Biochemist: The target is a TetR C-terminal domain-containing protein (Proteobacteria type) from Croceicoccus, with this sequence: MYRYLDHRTADLAPAEAFIVAATRKWVGAVSKRKCPADAVASDFLDRGLMAGVGAFHRILTVLNVRARLRFGFAMEGCPLIAEGEALILSLLQERCSRAVTLQCIFGQEHVAEVCSAAIDDFNAALHVAGMPL

The starting design is a 71-residue minibinder: GYEELLEEKKDDSEEARERVLEKLKKKSLKDLVAMAEEVNLRPKSKSPEYLIIVLIFALVTHAHKEDFENV

Predicted starting complex, target first:
């Protein structure tokens, strides 16, 4: 599901833009061996998303460590949506194909289920905070 | 302490996540700082909400260590 590929970040809805920006900060911190919590904490606090921060971290760590496929992520400020960012947005929004997509990504049912549950919990937190996708 | 929450966080259920968050919200600032120091965290702020987020990240990381072995 690649409907976001080659789209501009300026075209994203506010919740989508938040997720892309937070993902870039998380990935940037991890790639530099810095604390990803420090990188994203203020963004989550500013939006009342404390209940979703654990699920957010879980989704990204499972993708980073257990995915059989590699996905690109852009640096902060990049005007185009990267492949990994598009994947995350698609997983958050597309319930019907999510299980098949996660099975393809991970190749293990239990990992796909863990990731799917974290996605549901993050969406629930977004809903409560008034930021549904 | 931290170890008790860590065992509880190994459960990936929404209920476990909610219980861990609720328990952290009930901790005093002194307790939150002590927990952060126990696991060698250097948070940029001592606000309770900031410390809770940092601890949640640490708990998720430690409870699911297999997810981080290639990071």
């Amino acid at each position: 599901m690649y409907r976001y590929l080659d789209h501009r970040t300026a075209d994203l809805a506010p919740a989508e833009a938040f997720i892309v920006a937070a993902t870039r900060k998380w990935v940037g911190a991890v790639s530099k061996r810095k604390c990803p919590a420090d990188a994203v904490a203020s963004d989550f606090l500013d939006r009342g998303l404390m209940a979703g921060v654990g699920a957010f971290h879980r989704i990204l760590t499972v993708l980073n460590v257990r995915a059989r496929l590699r996905f690109g992520f852009a640096m902060e400020g990049c005007p185009l949506i990267a492949e990994g960012e598009a994947l995350i947005l698609s997983l958050l929004q597309e319930r019907c194909s999510r299980a098949v997509t996660l099975q393809c990504i991970f190749g293990q049912e239990h990992v796909a289920e863990v990731c799917s549950a974290a996605i549901d919990d993050f969406n629930a937190a977004l809903h409560v905070a008034g930021m549904p996708l | 302490g931290y170890e008790e929450l860590l065992e509880e966080k190994k459960d990936d259920s929404e209920e476990a996540r909610e219980r861990v968050l609720e328990k952290l919200k009930k901790k005093s600032l002194k307790d939150l700082v002590a927990m952060a120091e126990e696991v060698n965290l250097r948070p940029k702020s001592k606000s309770p909400e900031y410390l809770i987020i940092v601890l949640i990240f640490a708990l998720v990381t430690h409870a699911h260590k297999e997810d981080f072995e290639n990071v």

How does it sit?

Structural biologist: Every structure and outcome here comes from computational prediction, with nothing measured. The binder lays helix 4 across a helical surface of the target. Its E49, Y50, I52, I53, I56 and F57 cover a largely nonpolar patch that includes target A41, L45, M50 and V53. From helix 2, binder L21 meets target M50 and A51, while E14 and R17 lie near target D121. The binder's loop residues D12, H64 and D67 gather around target R58.

Biochemist: With that as the baseline, what does F68L do?

Structural biologist: The mutant ranks far lower. F68, in the binder's tail, rests against target T61, and with leucine the model cannot place the binder reliably. A smaller side chain may be a poor substitute for the flat ring.

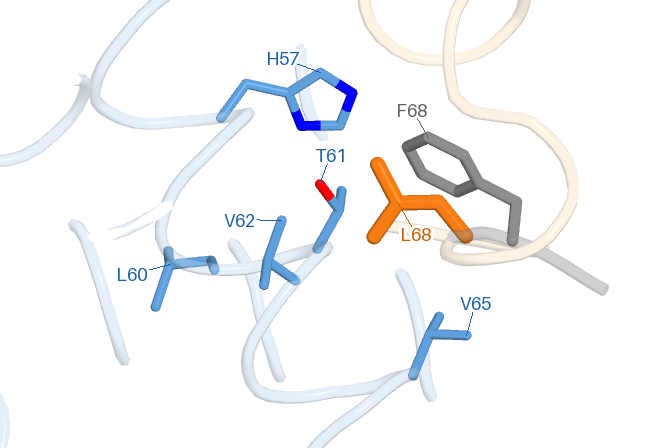
F68L, overlaid on the earlier pose near target H57, T61 and V65, with the old side chain gray, the new one orange and target residues blue. These views use one predicted model apiece and draw its polar contacts as dashes; the text follows the consensus of the predictions, so the two can differ.

Biochemist: And Y50S, on helix 4?

Structural biologist: It is predicted to weaken binding greatly. The tyrosine hydrogen-bonds to target D38 and lies against D38, A41 and L45, whereas the mutant has no dependable pose. Serine keeps a hydroxyl but probably lacks the reach and surface to do either job.

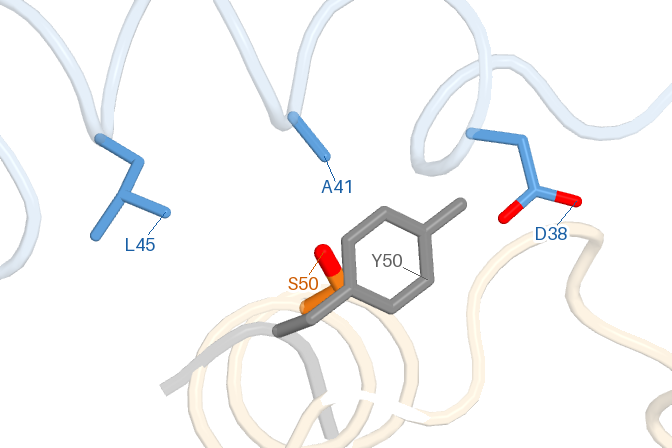
Y50S beside target D38, A41 and L45.

Biochemist: How does F57Y fare?

Structural biologist: Far below the baseline. Binder F57 nestles among target P36, A37, V40, V53 and H57, and the tyrosine version has no clear placement. I infer that this mostly nonpolar pocket lacks room, or a partner, for the added hydroxyl.

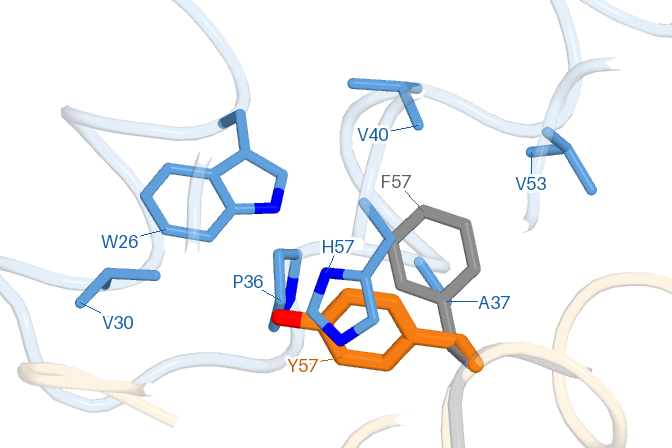
F57Y, overlaid on the earlier pose among target P36, A37, V40, V53 and H57.

Biochemist: What about I53V together with K65P?

Structural biologist: That mutant ranks higher and becomes the baseline, so both mutations carry forward. Binder V53 touches target A41, L45 and V53, just as the isoleucine does. Loop position 65 makes no lasting target contact as lysine or proline. Valine might fit more comfortably, or proline might stiffen the loop, but the contacts don't explain the gain and neither mutation can take sole credit.

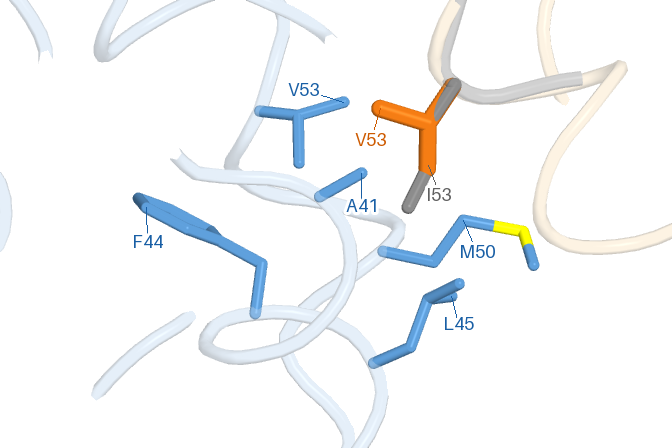
I53V facing target A41, L45 and V53.

Biochemist: What happens with F57A?

Structural biologist: Predicted binding weakens sharply. Alanine retains target H57 but loses P36, A37, V40 and V53. Elsewhere, binder K44 and Y50 form new hydrogen bonds with target D38, and E66 pairs with target R58, while the binder's D67 loses its salt bridge to target R66 and its F68 leaves target H57. The new polar contacts apparently cannot make up for an emptied pocket.

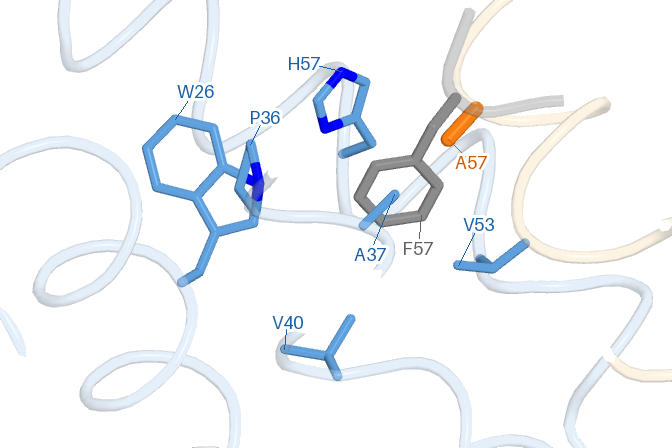
F57A with target P36, A37, V40, V53 and H57.

Biochemist: Suppose the binder takes R17Q and V53A.

Structural biologist: It ranks much lower, with no trustworthy pose. In the baseline, R17 forms a salt bridge with target D121, and binder V53 sits against target A41, L45 and V53. Glutamine removes the charge and alanine trims the nonpolar surface, so either or both could be responsible.

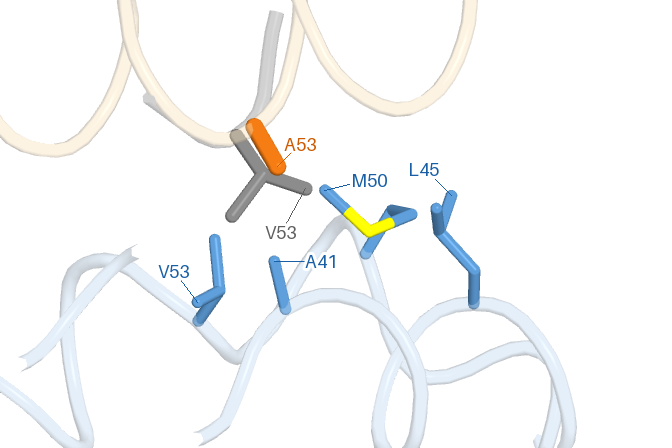
Binder V53A near target A41, L45, M50 and V53.

Biochemist: And V71N, at the very end of the chain?

Structural biologist: The ranking is about the same, and the baseline stays. Valine's contact with target V30 gives way to a hydrogen bond between asparagine and target Q108. Binder E66 gains a backbone hydrogen bond to target R66, D67 trades its salt bridge with that arginine for contact with target V62, and F68 leaves target H57. The tail seems to have comparable ways of settling.

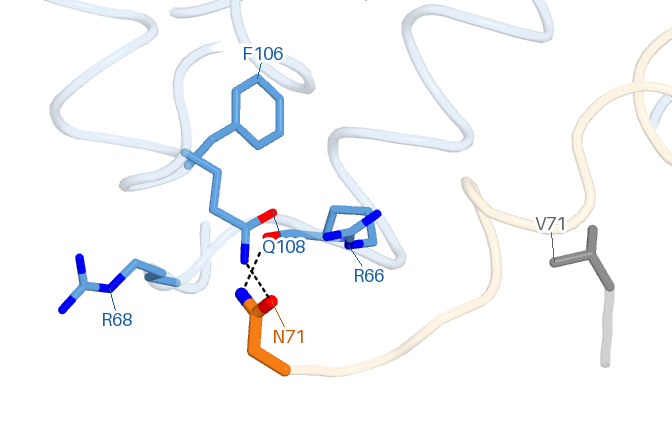
V71N near target R66, F106 and Q108, with the old binder overlaid on the new pose.

Biochemist: What of N70M, next door?

Structural biologist: This one ranks lower. Neither asparagine nor methionine keeps a consistent hold on the target from this tail position, so the contacts leave the drop unexplained.

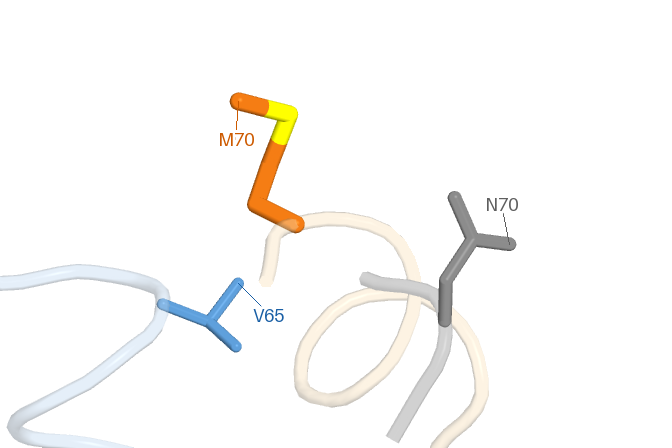
N70M and target V65, with the old binder overlaid on the new pose.

Biochemist: Does E66D change anything?

Structural biologist: The rank is essentially unchanged, so E66 stays. Both acids only graze target V65 and R66 from the binder's loop, which may be why a shorter side chain with the same charge matters so little.

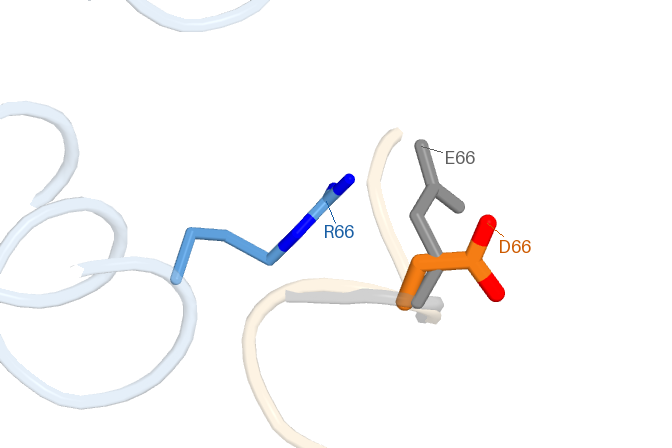
E66D beside target R66.

Biochemist: How about R17A on its own?

Structural biologist: It is predicted to weaken binding severely. Arginine reaches from helix 2 to lie against target D121 and pair with its charge. Alanine can do neither, and the binder's placement becomes uncertain. This suggests that losing arginine could have been enough to cause the drop with R17Q and V53A, though it doesn't clear V53A.

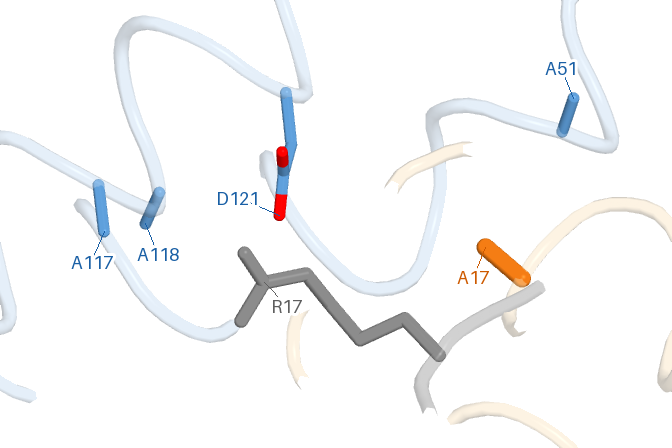
R17A near target A51, A117, A118 and D121.

Biochemist: What does E14K do on that same helix?

Structural biologist: It is predicted to strengthen binding, and it joins I53V and K65P in the new baseline. Glutamate puts a negative charge against target D121, itself negative. Lysine keeps the contact without that repulsion. No new salt bridge appears, so relief of the unfavorable pairing is the likely reason.

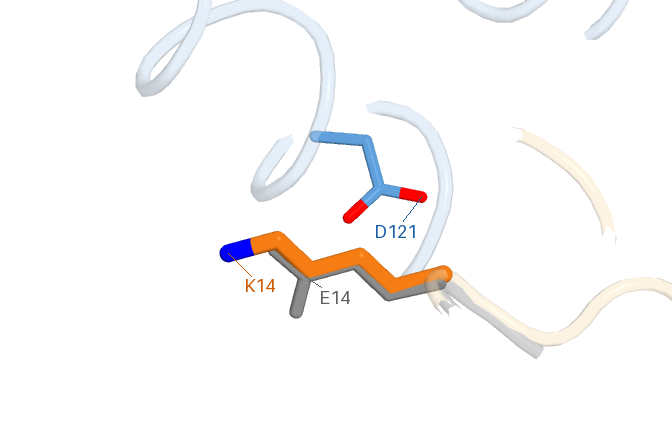
E14K next to target D121.

Biochemist: And F57A, now that K14 is in place?

Structural biologist: Again it ranks far lower. Of the ring's target partners, alanine keeps only H57. Binder V54 picks up target A37, but that seems a poor replacement for filling the pocket.

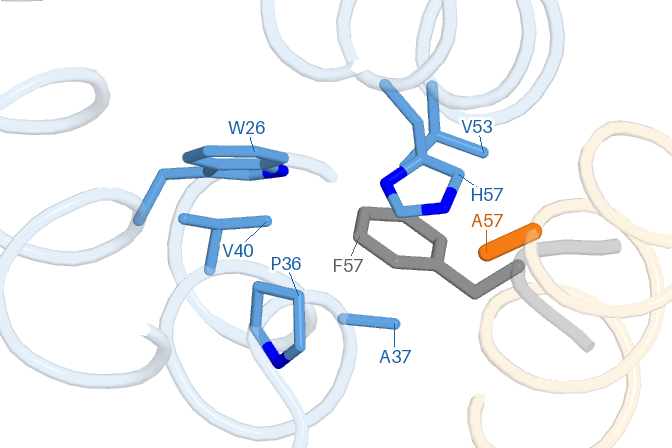
F57A in the K14 background, among target P36, A37, V40, V53 and H57.

Biochemist: What if A16S accompanies F57A?

Structural biologist: The pair falls far below the baseline. Position 16, on helix 2, has no regular target contact as alanine or serine. Binder A57 touches target H57 and adds a backbone hydrogen bond to it, and V54 meets target A37, but Y50 no longer lies against target D38. The missing ring probably accounts for the drop, as it suffices alone.

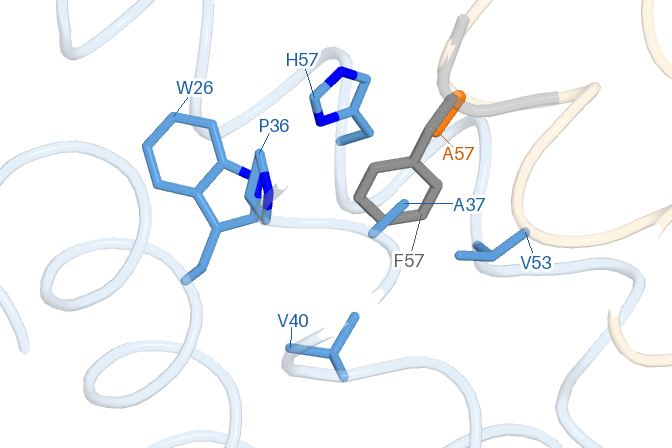
F57A from the A16S double mutant, with target P36, A37, V40, V53 and H57.

Biochemist: And Y50W with F57A?

Structural biologist: It ranks lower, though by less than F57A alone. Tryptophan preserves the hydrogen bond to target D38 and the contacts with D38, A41 and L45, and extends to S42. Binder A57 still reaches only target H57. Binder V54 gains target D38 and E66 gains a backbone hydrogen bond to target R66, while K14 leaves target D121 and D67 loses its bridge to R66. The broader ring may partly offset the empty pocket, which doesn't show that it would help with F57 present.

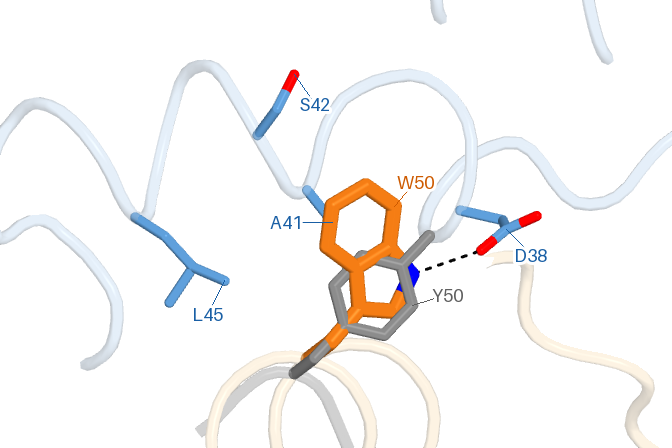
Y50W against target D38, A41, S42 and L45.

Biochemist: How does F57A do with T61N?

Structural biologist: Predicted binding is much weaker. On helix 4, asparagine hydrogen-bonds to target H57 as threonine does, but A57 again leaves most of the pocket vacant. Binder Y50 gains a hydrogen bond to the backbone of target D38, V54 meets target A37, and K14 parts from target D121. With F57A so costly already, the effect of T61N is hard to read.

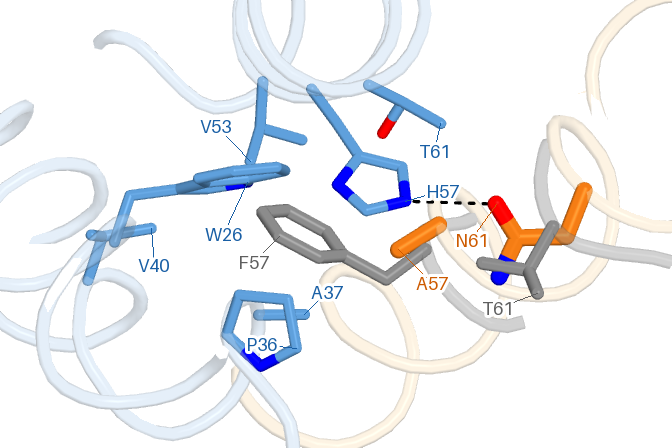
F57A and T61N near target P36, A37, V40, V53 and H57.

Biochemist: What about H64D, in the loop by target R58?

Structural biologist: That ranks far lower. Histidine both hydrogen-bonds to R58 and lies against it, while aspartate only brushes it despite the opposite charge. Binder K44 gains a hydrogen bond to the backbone of target D38, and K14 loses target D121. The ring's shape probably matters here, and with binder D12 and D67 already paired to R58, another acid may have little to offer.

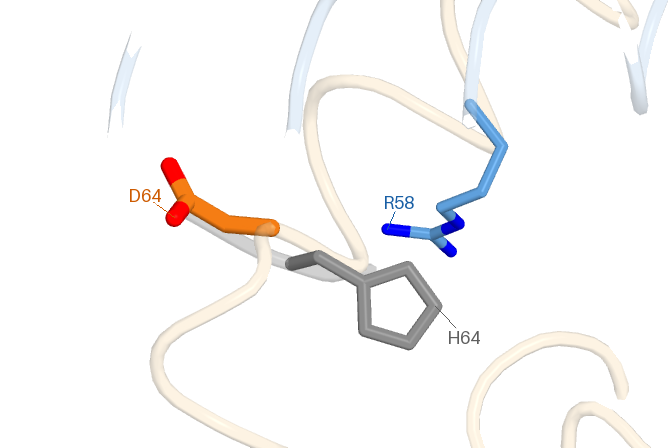
H64D beside target R58.

Biochemist: And Y50W with T61N, keeping F57?

Structural biologist: The mutant drops far down the ranking, and no reliable pose emerges. It alters both Y50's fit against target D38, A41 and L45 and T61's hydrogen bond to target H57. Each replacement keeps its hydrogen bond alongside A57, so perhaps the fit is less forgiving with F57 in place. I can't assign the loss to either one.

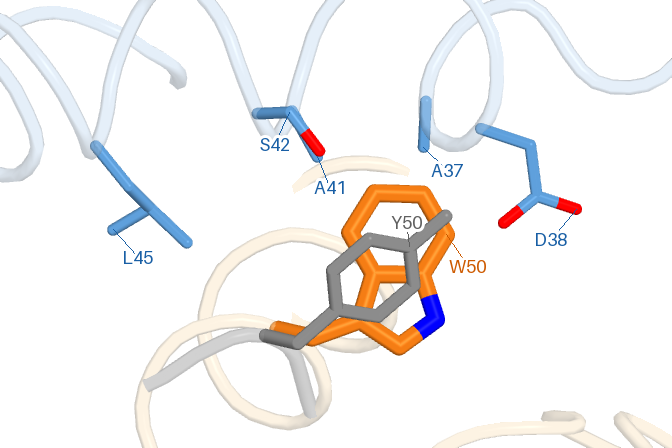
Y50W, overlaid on the earlier pose near target D38, A41, S42 and L45.

Biochemist: What does E49I give?

Structural biologist: A large predicted weakening of binding. The glutamate on helix 4 rests against target L45 and M50, and with isoleucine the model finds no convincing arrangement. Those neighbors are nonpolar, but a long, flexible side chain may suit this spot better than a branched one, or its charge may matter.

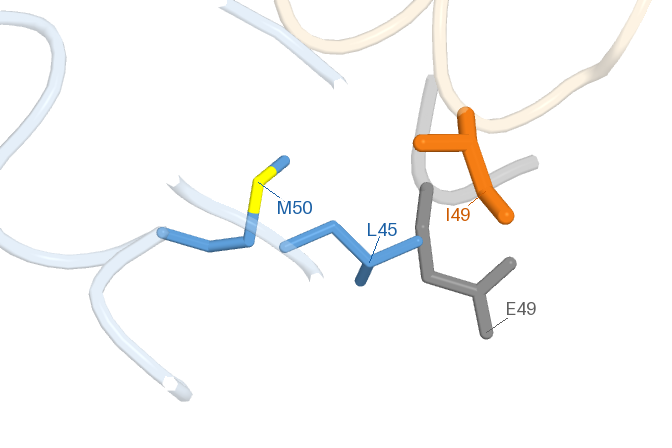
E49I near target L45 and M50.

Biochemist: And F57N?

Structural biologist: It ranks far lower too. The ring's contacts with target P36, A37, V40, V53 and H57 give way to an uncertain pose. Asparagine is smaller and polar, and together with the alanine and tyrosine results this suggests a pocket selective for both size and nonpolar character.

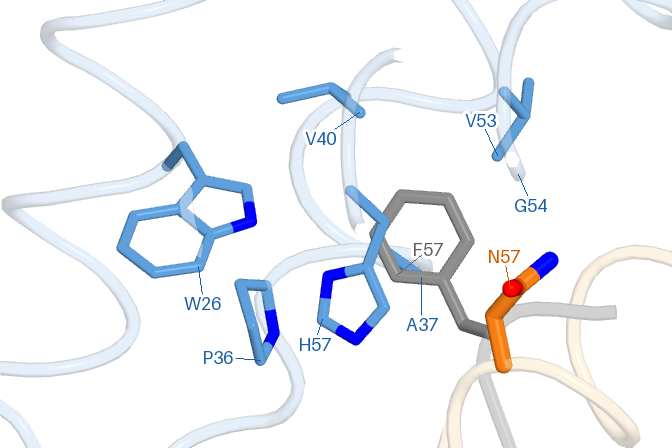
F57N among target P36, A37, V40, V53 and H57.

Biochemist: Which design comes out best overall?

Structural biologist: The one carrying E14K, I53V and K65P. It ranks far higher than the start and has a confidently predicted interface. Its sequence is: GYEELLEEKKDDSKEARERVLEKLKKKSLKDLVAMAEEVNLRPKSKSPEYLIVVLIFALVTHAHPEDFENV

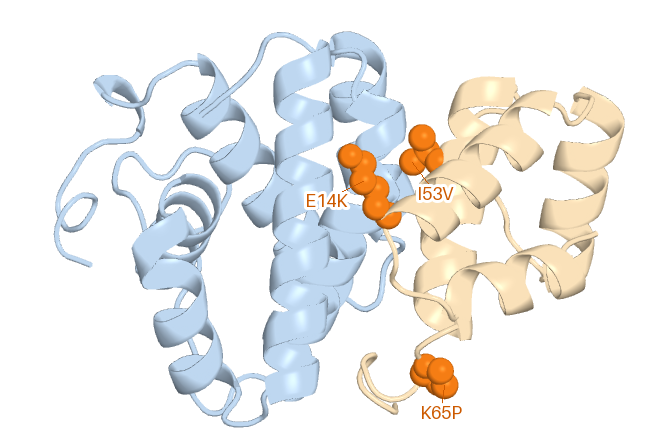
The final complex, with the target pale blue, the binder pale orange and the side chains that differ from the start as orange spheres.

Biochemist: So what does this target want from a binder?

Structural biologist: The predictions favor a helix with closely fitted side chains. They want phenylalanine at binder 57, in the pocket of target P36, A37, V40, V53 and H57, and tyrosine at 50, covering target A41 and L45 while hydrogen-bonding to D38. Valine at 53 is favored in company with proline at 65. Binder L21, I52, I56 and V60 add nonpolar contact, though their alternatives are untested, and T61 supplies a hydrogen bond to target H57.

Around that core, they favor arginine at binder 17 and lysine over glutamate at 14, both facing target D121. Target R58 is met by histidine at 64, flanked by the binder's D12 and D67. Glutamate at 49 is worth keeping, as is phenylalanine at 68, although that ring is not a steady contact in the final model. Positions 66 and 71 show some tolerance.

The predictions argue against shrinking the aromatic side chains, adding polarity at 57, or placing an acid beside target D121. They also warn against choosing by charge or greasiness alone, since aspartate beside target R58 and isoleucine beside target L45 and M50 both rank far lower.